Designing an antibody Fv against an AlpA family phage regulatory protein

A tryptophan on one of the target's helices lies where the two antibody chains meet, offering a broad ring to one and a hydrogen bond to the other. The target is an AlpA family phage regulatory protein from Rhodobacterales. None of these binders has been made or assayed, so all structures and outcomes are computed predictions.

Target sequence: MPEHYLADVQPAARYGVHRSTPWRWTKTDPTFPQPIILSPGCTRWKLSDIEAWEEQKAAPVGRETALRSSR

Starting Fv: VH: EVQLQQSGAELVKPGASVKLSCTASGFSVRNYVIHWVKQRPEQGLEWIGRIYSGKDDIKYDPKFQGKATITADTSSNSAYLQLSSLTSEDTAVYYCSRFLLMIGLDYWGQGTLVTVSA VL: DIQMTQSPSSLSASLGGKVTITCKASQDLDNEVAWYQHKPGKGPRLLIHYASTLQPGIPSRFSGSGSGRDYSFSISNLEPEDIATYYCLQYYTDLTFGGGTKLEIK

Folding the sequences together gives this model.
């Protein structure tokens, strides 16, 4: 399946925050996914990185590799 | 269930160093940012700094640079706060806490009293 | 640096009454404000996050509101176990606690 690339309004809507907030989180919280530069002026979040980040927060101790083995 | 268990009270002399521990259960410290907070007697809460051990990413409040050293050990699921060159101003209760985006500091340790006395 | 000005520094109120505590920030926080209860000998307890969202297990007599720079926290139907010190926290950039409010019940 192709990757989905999210503009800032999409992670913002996902979490119910202002569109500027995901950009701020990339600078203030080292756990939050970094966006990818696709071309000049086109910087996006990979949906798969957002989902992996959410899953890591839900994972109990000792399960941090389960995400990688699901393939 | 999520818990943060801190090491026991410390009575130390001026000029010494102390290392406080904070052990997590119910979550992995490598996946969360851990913060340290100071409370002097009869005073409010004061942020010291934080660590994300998944990337070895550490940040301090400028007032604590040179005073505090924050580390973590993922094999013991623990974070540590070392305080150096202790003075009476370092007498306080020290808390560790877990940070979660959108929520803030959601779980706290019980606190460790450090008393600096001649 | 973000400053948080919490008012009042102390309160005295009657059982069954209502109190309101405020925090004013030096800049807009986009609701990244939390409220904590702190009792001697224990770690602080998170009551409210994101300005107004009540934590699971916290009684609904605790509430939060506000936006921008101005945030409020209220306790209705005061009970004896509400004797504590209360703190706001901004987590927009780094962390800043308000100065705290000691609550006493007569």
């Amino acid at each position: 399946m192709p990757e989905h690339y999210l503009a800032d309004v999409q992670p913002a809507a996902r979490y119910g925050v202002h569109r500027s907030t995901p950009w701020r989180w990339t600078k203030t919280d080292p756990t939050f996914p970094q966006p990818i530069i696709l071309s000049p002026g086109c910087t996006r979040w990979k949906l798969s990185d957002i989902e992996a980040w959410e899953e890591q927060k839900a994972a109990p101790v000792g399960r941090e590799t389960a995400l990688r083995s699901s393939r | 269930e999520v818990q943060l268990q801190q090491s026991g009270a410390e009575l130390v002399k001026p000029g010494a160093s102390v290392k406080l521990s904070c052990t997590a259960s119910g979550f992995s410290v490598r996946n969360y940012v851990i913060h340290w907070v100071k409370q002097r007697p009869e005073q409010g809460l004061e942020w010291i700094g934080r660590i994300y051990s998944g990337k070895d990413d550490i940040k301090y409040d400028p007032k604590f640079q040179g005073k505090a050293t924050i580390t973590a050990d993922t094999s013991s699921n623990s974070a540590y706060l070392q305080l150096s060159s202790l003075t009476s101003e370092d007498t306080a209760v020290y808390y560790c806490s877990r940070f979660l985006l959108m929520i803030g500091l959601d779980y706290w340790g019980q606190g460790t009293l450090v008393t600096v006395s001649a | 640096d973000i400053q948080m000005t919490q008012s009042p520094s102390s309160l005295s109120a009657s059982l069954g009454g209502k109190v309101t505590i405020t925090c004013k920030a030096s800049q807009d926080l986009d609701n990244e404000v939390a409220w904590y209860q702190h009792k001697p000998g224990k770690g602080p307890r998170l009551l409210i996050h994101y300005a107004s969202t009540l934590q699971p297990g916290i009684p609904s007599r605790f509430s939060g509101s506000g936006s921008g720079r101005d945030y409020s926290f209220s306790i209705s139907n005061l009970e004896p176990e509400d004797i504590a010190t209360y703190y706001c926290l901004q987590y927009y950039t780094d962390l800043t606690f308000g100065g705290g409010t000691k609550l006493e019940i007569k």

Numbering runs sequentially along each chain. Binder residues carry VH or VL, and unprefixed residues belong to the target.

At the start, VH L101 and VH M102 in CDR-H3 rest against that tryptophan, W25, while VL E32 hydrogen-bonds to it and forms a salt bridge with R24. Other VH residues gather around P30 and K57.

Round 1 tries VH V33K, VL Y50L and VL Y92K, which are predicted to be severely damaging. The original side chains lie against P30, V17 and R24 respectively, but the variant cannot be placed reliably on the target. Lysine plausibly suits neither a nonpolar proline nor a positive arginine, though the three effects cannot be separated.

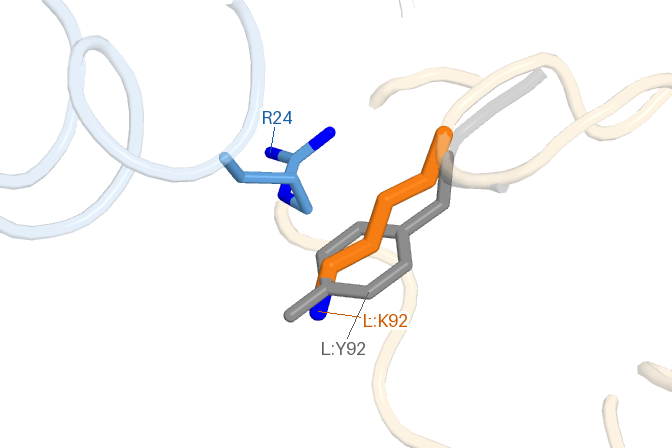
VL Y92K beside R24, with the variant overlaid on the earlier pose, the old side chain gray, the new one orange and the target blue. These views use one predicted model apiece and draw its polar contacts as dashes; the text goes by what most predictions agree on, which may be fewer bonds.

Round 2 combines VH N31H, VH Y32F and VL T53N, and is predicted to be advantageous. In CDR-H1, the histidine keeps a backbone hydrogen bond to K57 while adding contact with Q56 and a hydrogen bond to E64. The phenylalanine gives up tyrosine's bond to the K57 backbone but still leans on that residue. VL position 53 has no lasting contact either way, so CDR-H1 is the likelier source of the gain. This becomes the best design so far.

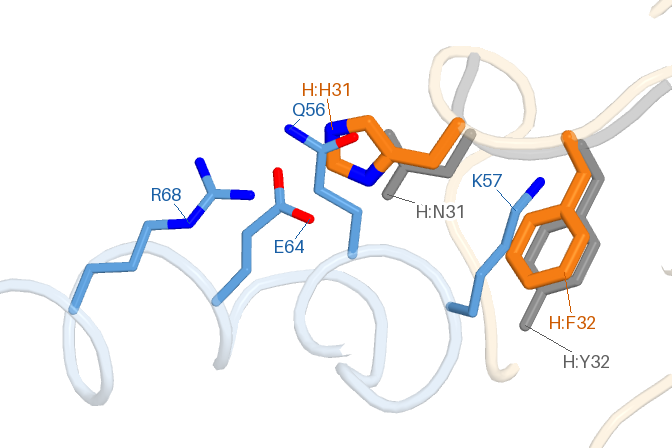
VH N31H and VH Y32F with Q56, K57, E64 and R68.

Round 3 brings VH Y52F, VL N31D and VL T93D, predicted to be tolerated with no real change. Either ring at VH 52 covers P30 and T31, suggesting that the hydroxyl is dispensable. VL D31 finds no stable partner, and VL 93 still only grazes T28. The set is not kept.

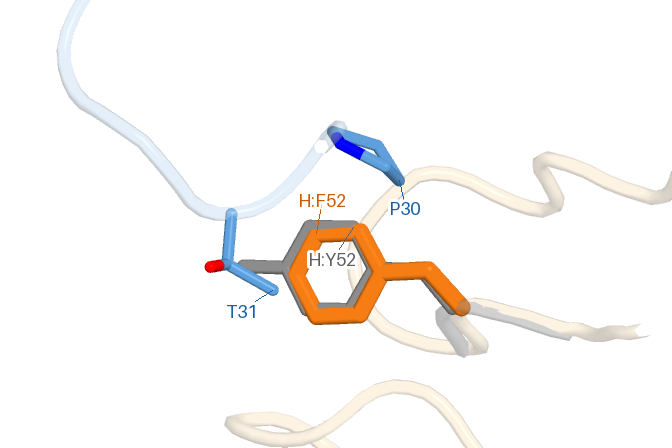
VH Y52F beside P30 and T31.

In round 4, VH Y52F, VH M102P and VL N31D are together predicted to be advantageous. Where methionine touched V17 and W25, proline keeps only W25, and VH F52 stays on P30 and T31. VL D31 now meets and hydrogen-bonds to H18, VL Y50 bonds to the H18 backbone, and VL D30 gains H18 and S20, although VL Y92 loses its backbone bond to R24. Proline may constrain CDR-H3 in a way that lets VL settle against H18. All three substitutions carry forward.

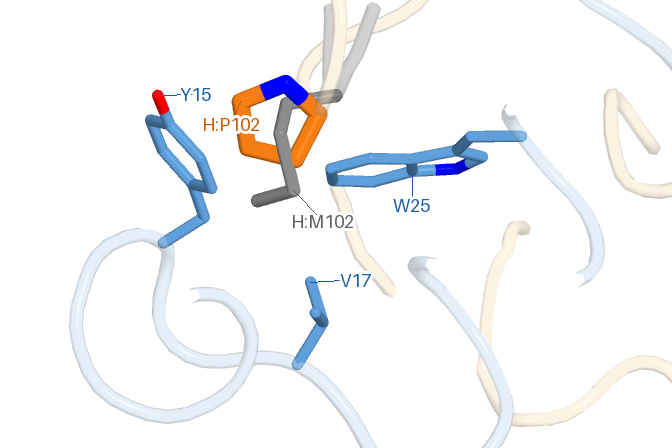
VH M102P with Y15, V17 and W25.

Round 5 tests VH H31I, VL D31A and VL E32Y, and the prediction is heavily damaging. No dependable pose emerges. The two CDR-L1 carboxylates had engaged H18, R24 and W25, so their removal is a reasonable suspect, though the histidine against Q56 and E64 goes too.

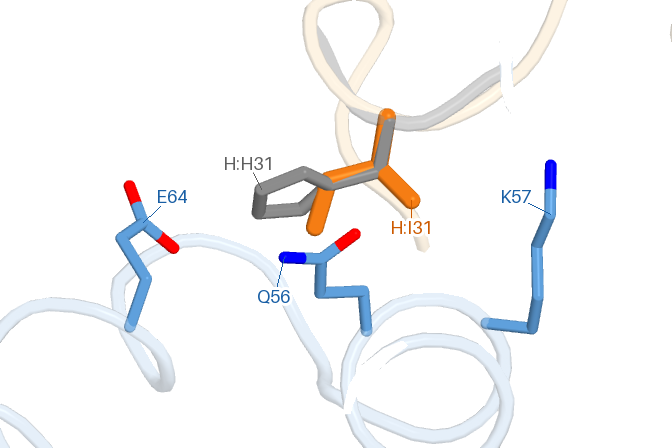
VH H31I overlaid on the earlier pose, near Q56, K57 and E64.

Round 6 makes VH H31R, VH F52Y and VH P102I, a set predicted to be damaging. Arginine gains a salt bridge with E64, tyrosine keeps P30 and T31, and isoleucine reaches Y15 as well as W25. However, VL D31 and VL Y50 both lose their bonds to H18, which may outweigh the local gains.

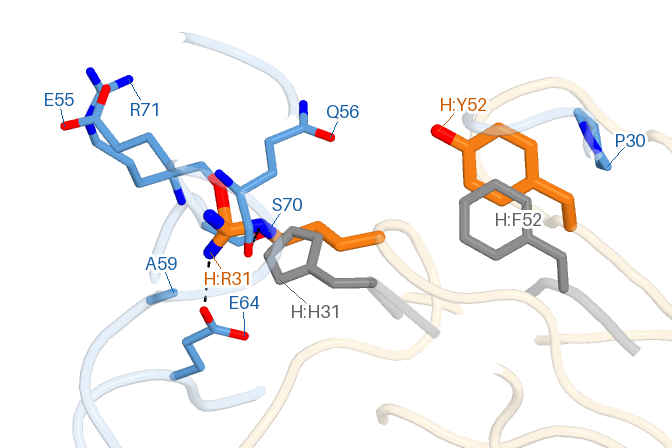
VH H31R and VH F52Y with target residues including P30, Q56 and E64.

Round 7 takes VL T93D alone, which is predicted to be tolerated, with neither gain nor loss. Both side chains merely brush T28 from CDR-L3, and threonine stays. This makes it less likely that the aspartate hid a benefit in round 3, and points toward a role for the proline in round 4.

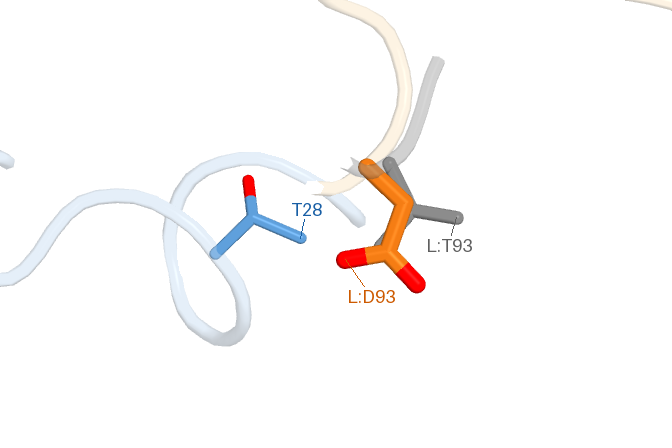
VL T93D beside T28.

For round 8, VH F27M, VH F32Y and VL Y50F are predicted to be damaging. VH 27 remains peripheral. VH Y32 adds hydrogen bonds to the backbones of Q56 and K57, but VH H31 loses its own to K57. VL F50 keeps V17 yet lacks the hydroxyl that bonded to the H18 backbone. The new bonds apparently do not repay those lost.

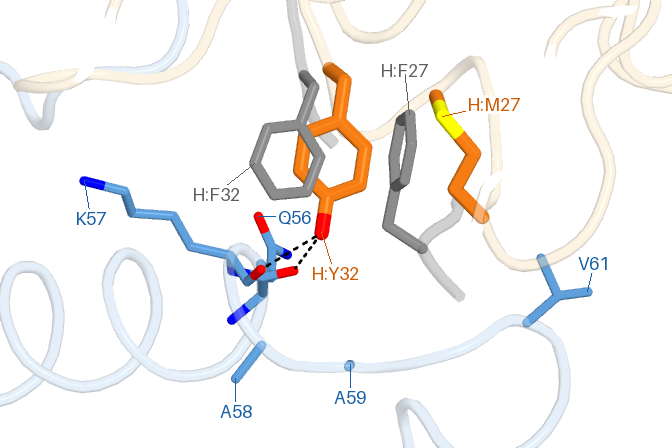
VH F32Y and VH F27M with Q56, K57, A58, A59 and V61.

Round 9 changes only VH F99M and is predicted to be advantageous. This CDR-H3 position goes from skimming D29 to skimming K57, which hardly explains the result. Nearby, VH P102 gains V17 and VH L101 loses target F32, so the flexible methionine may let the loop sit differently. It joins the best design so far.

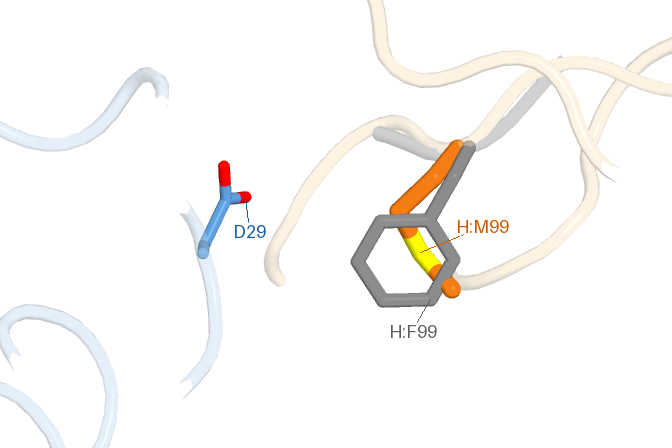
VH F99M near D29.

Round 10 introduces VH H31R, VH F32N and VH M99Y, predicted to be strongly damaging. Arginine touches Q56 and A59, but the backbone bond to K57 disappears. Asparagine still meets K57, with less nonpolar surface to offer than a ring. VH Y99 makes only marginal contact, and VH P102 leaves V17. Any of these could contribute.

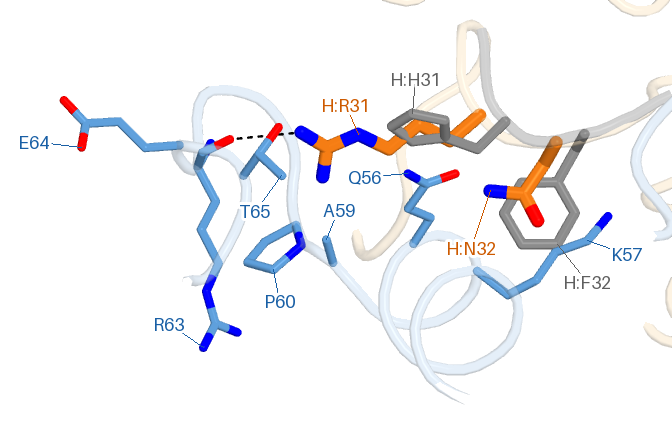
VH H31R and VH F32N with target residues including Q56, K57, A59 and E64.

Round 11 groups VH H31R, VH F32D and VL E32D, and is predicted to be very damaging. VH D32 trades the ring's packing against K57 for a salt bridge, and VH 31 again loses its backbone bond. The shorter VL D32 still pairs with R24 but no longer bonds to W25. One reading is that covering the lysine's hydrocarbon stem matters more than matching its charge.

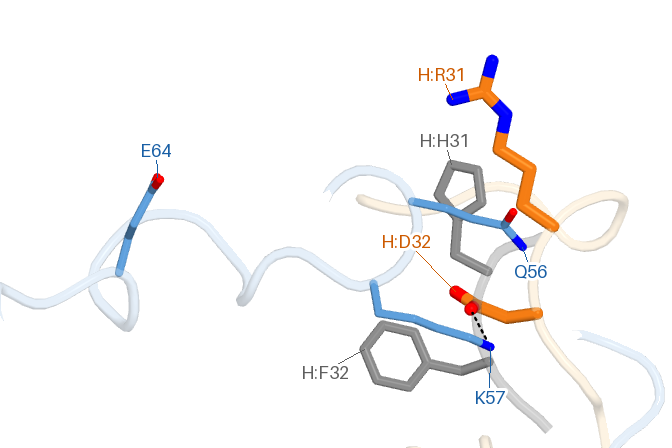
VH H31R and VH F32D with Q56, K57 and E64.

In round 12, VH S28L, VH P102I and VL Y92W are predicted to be severely damaging. VH 28 stays off the target, and the tryptophan keeps R24 while regaining a backbone bond to it. Isoleucine touches Y15 in place of V17. Meanwhile VL D30 exchanges its S20 bond and R24 salt bridge for a bond to T21, and VL D31 loses its H18 bond. As in round 6, replacing proline accompanies a disturbed VL network.

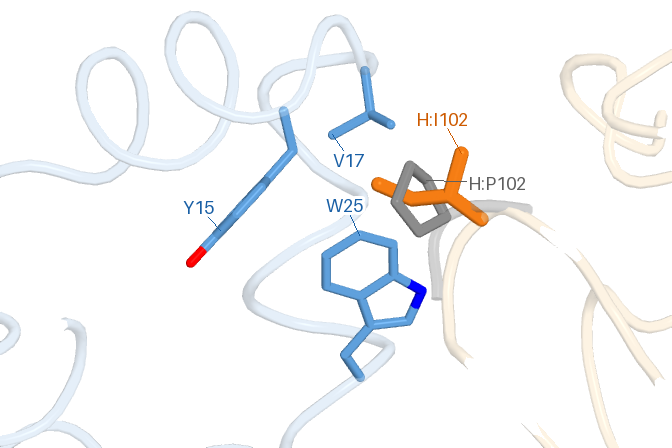
VH P102I with Y15, V17 and W25.

Round 13 isolates VH H31Q, which is predicted to be damaging. Glutamine preserves both the Q56 contact and the backbone bond to K57, so the contacts do not account for the drop. The flat histidine ring may simply fit better.

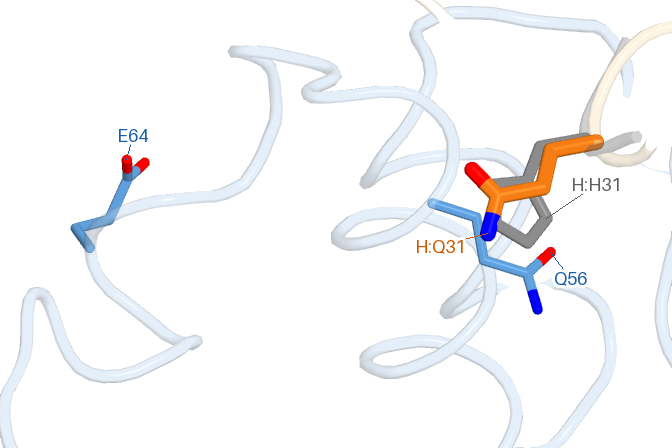
VH H31Q with Q56 and E64.

Round 14 applies VH D57E, VL E32D and VL Y50F, and the predicted effect is damaging. VH 57 remains on P30. The VL substitutions keep R24 and V17 but forfeit the hydrogen bonds to W25 and the H18 backbone, suggesting that glutamate's reach, tyrosine's hydroxyl or both matter.

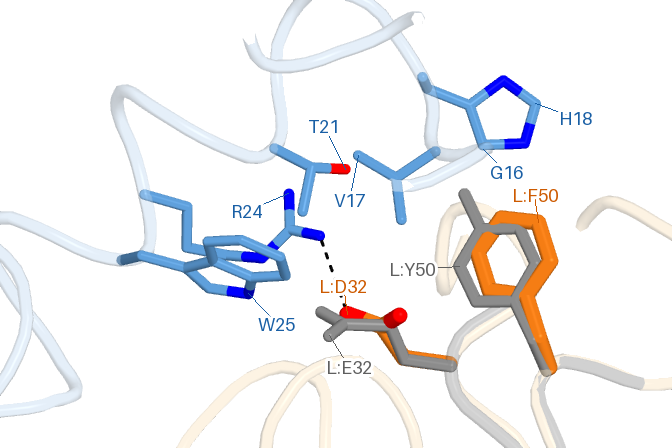
VL Y50F and VL E32D with target residues including V17, H18, R24 and W25.

Round 15 uses VH F27I, VH R30K and VH L100V, predicted to be heavily damaging. The first two positions have little or no target contact before or after. Leucine lay against K57, which the shorter valine fails to reach. That is the most visible cause, although a change in CDR-H1 shape is also possible.

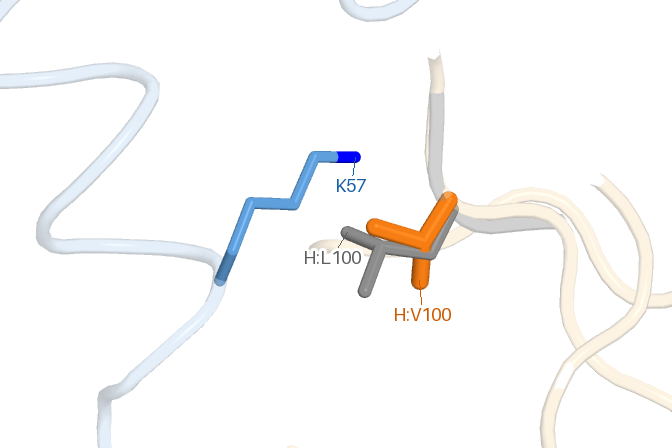
VH L100V near K57.

Round 16 tries VH H31S, VH P102L and VL N31D's position as VL D31G, which together are predicted to be strongly damaging. Serine retains the histidine's contacts and adds a hydrogen bond to Q56, while leucine keeps W25 and swaps V17 for L67. Glycine has no side chain to offer H18, and VL D30 and VL Y50 also let go of that residue. The loss of this polar patch is the likely cost.

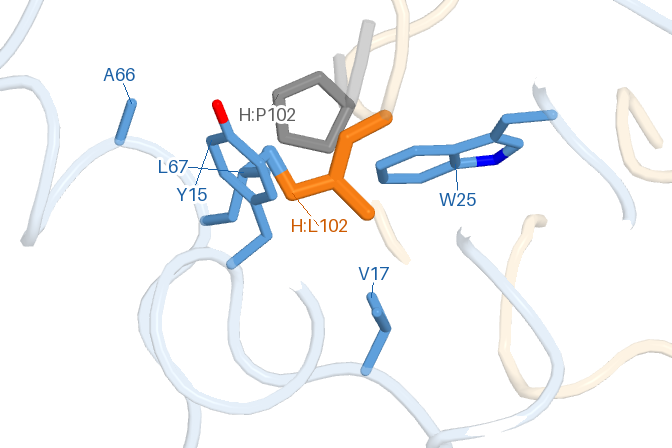
VH P102L with Y15, V17, W25, A66 and L67, the earlier binder overlaid on the new pose.

The best design overall comes from round 9 and is predicted to be far better than the start, with a confidently modelled interface. It carries VH N31H, VH Y32F, VH Y52F, VH F99M, VH M102P, VL N31D and VL T53N.

Final Fv: VH: EVQLQQSGAELVKPGASVKLSCTASGFSVRHFVIHWVKQRPEQGLEWIGRIFSGKDDIKYDPKFQGKATITADTSSNSAYLQLSSLTSEDTAVYYCSRMLLPIGLDYWGQGTLVTVSA VL: DIQMTQSPSSLSASLGGKVTITCKASQDLDDEVAWYQHKPGKGPRLLIHYASNLQPGIPSRFSGSGSGRDYSFSISNLEPEDIATYYCLQYYTDLTFGGGTKLEIK

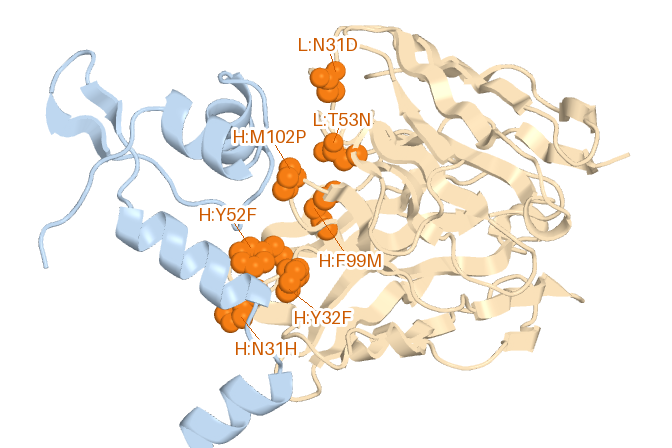
The whole final complex, with the target pale blue, the binder pale orange and side chains that differ from the start as orange spheres.

For this target, the predictions favor nonpolar cover for W25 from VH L101 and VH P102, with methionine nearby at VH 99. Beside that, they favor an acidic CDR-L1: aspartates at VL 30 and 31 for H18, S20 and R24, and a glutamate at VL 32 long enough to engage both R24 and W25. VL Y50 adds a ring for V17 and a hydroxyl for the H18 backbone.

Around Q56 and K57, the preferred set is VH H31, VH F32 and VH L100. P30 takes VH V33 and an aromatic ring at VH 52, apparently with or without a hydroxyl, flanked by VH K55 and VH D57.

The predictions argue against replacing the VH 31 histidine or VH 102 proline, shortening VH L100 or VL E32, removing the VL Y50 hydroxyl, or putting a small polar residue at VH 32. Most of those warnings rest on combined substitutions. A new salt bridge is no assurance of a predicted gain when existing packing or hydrogen bonds are lost along with it.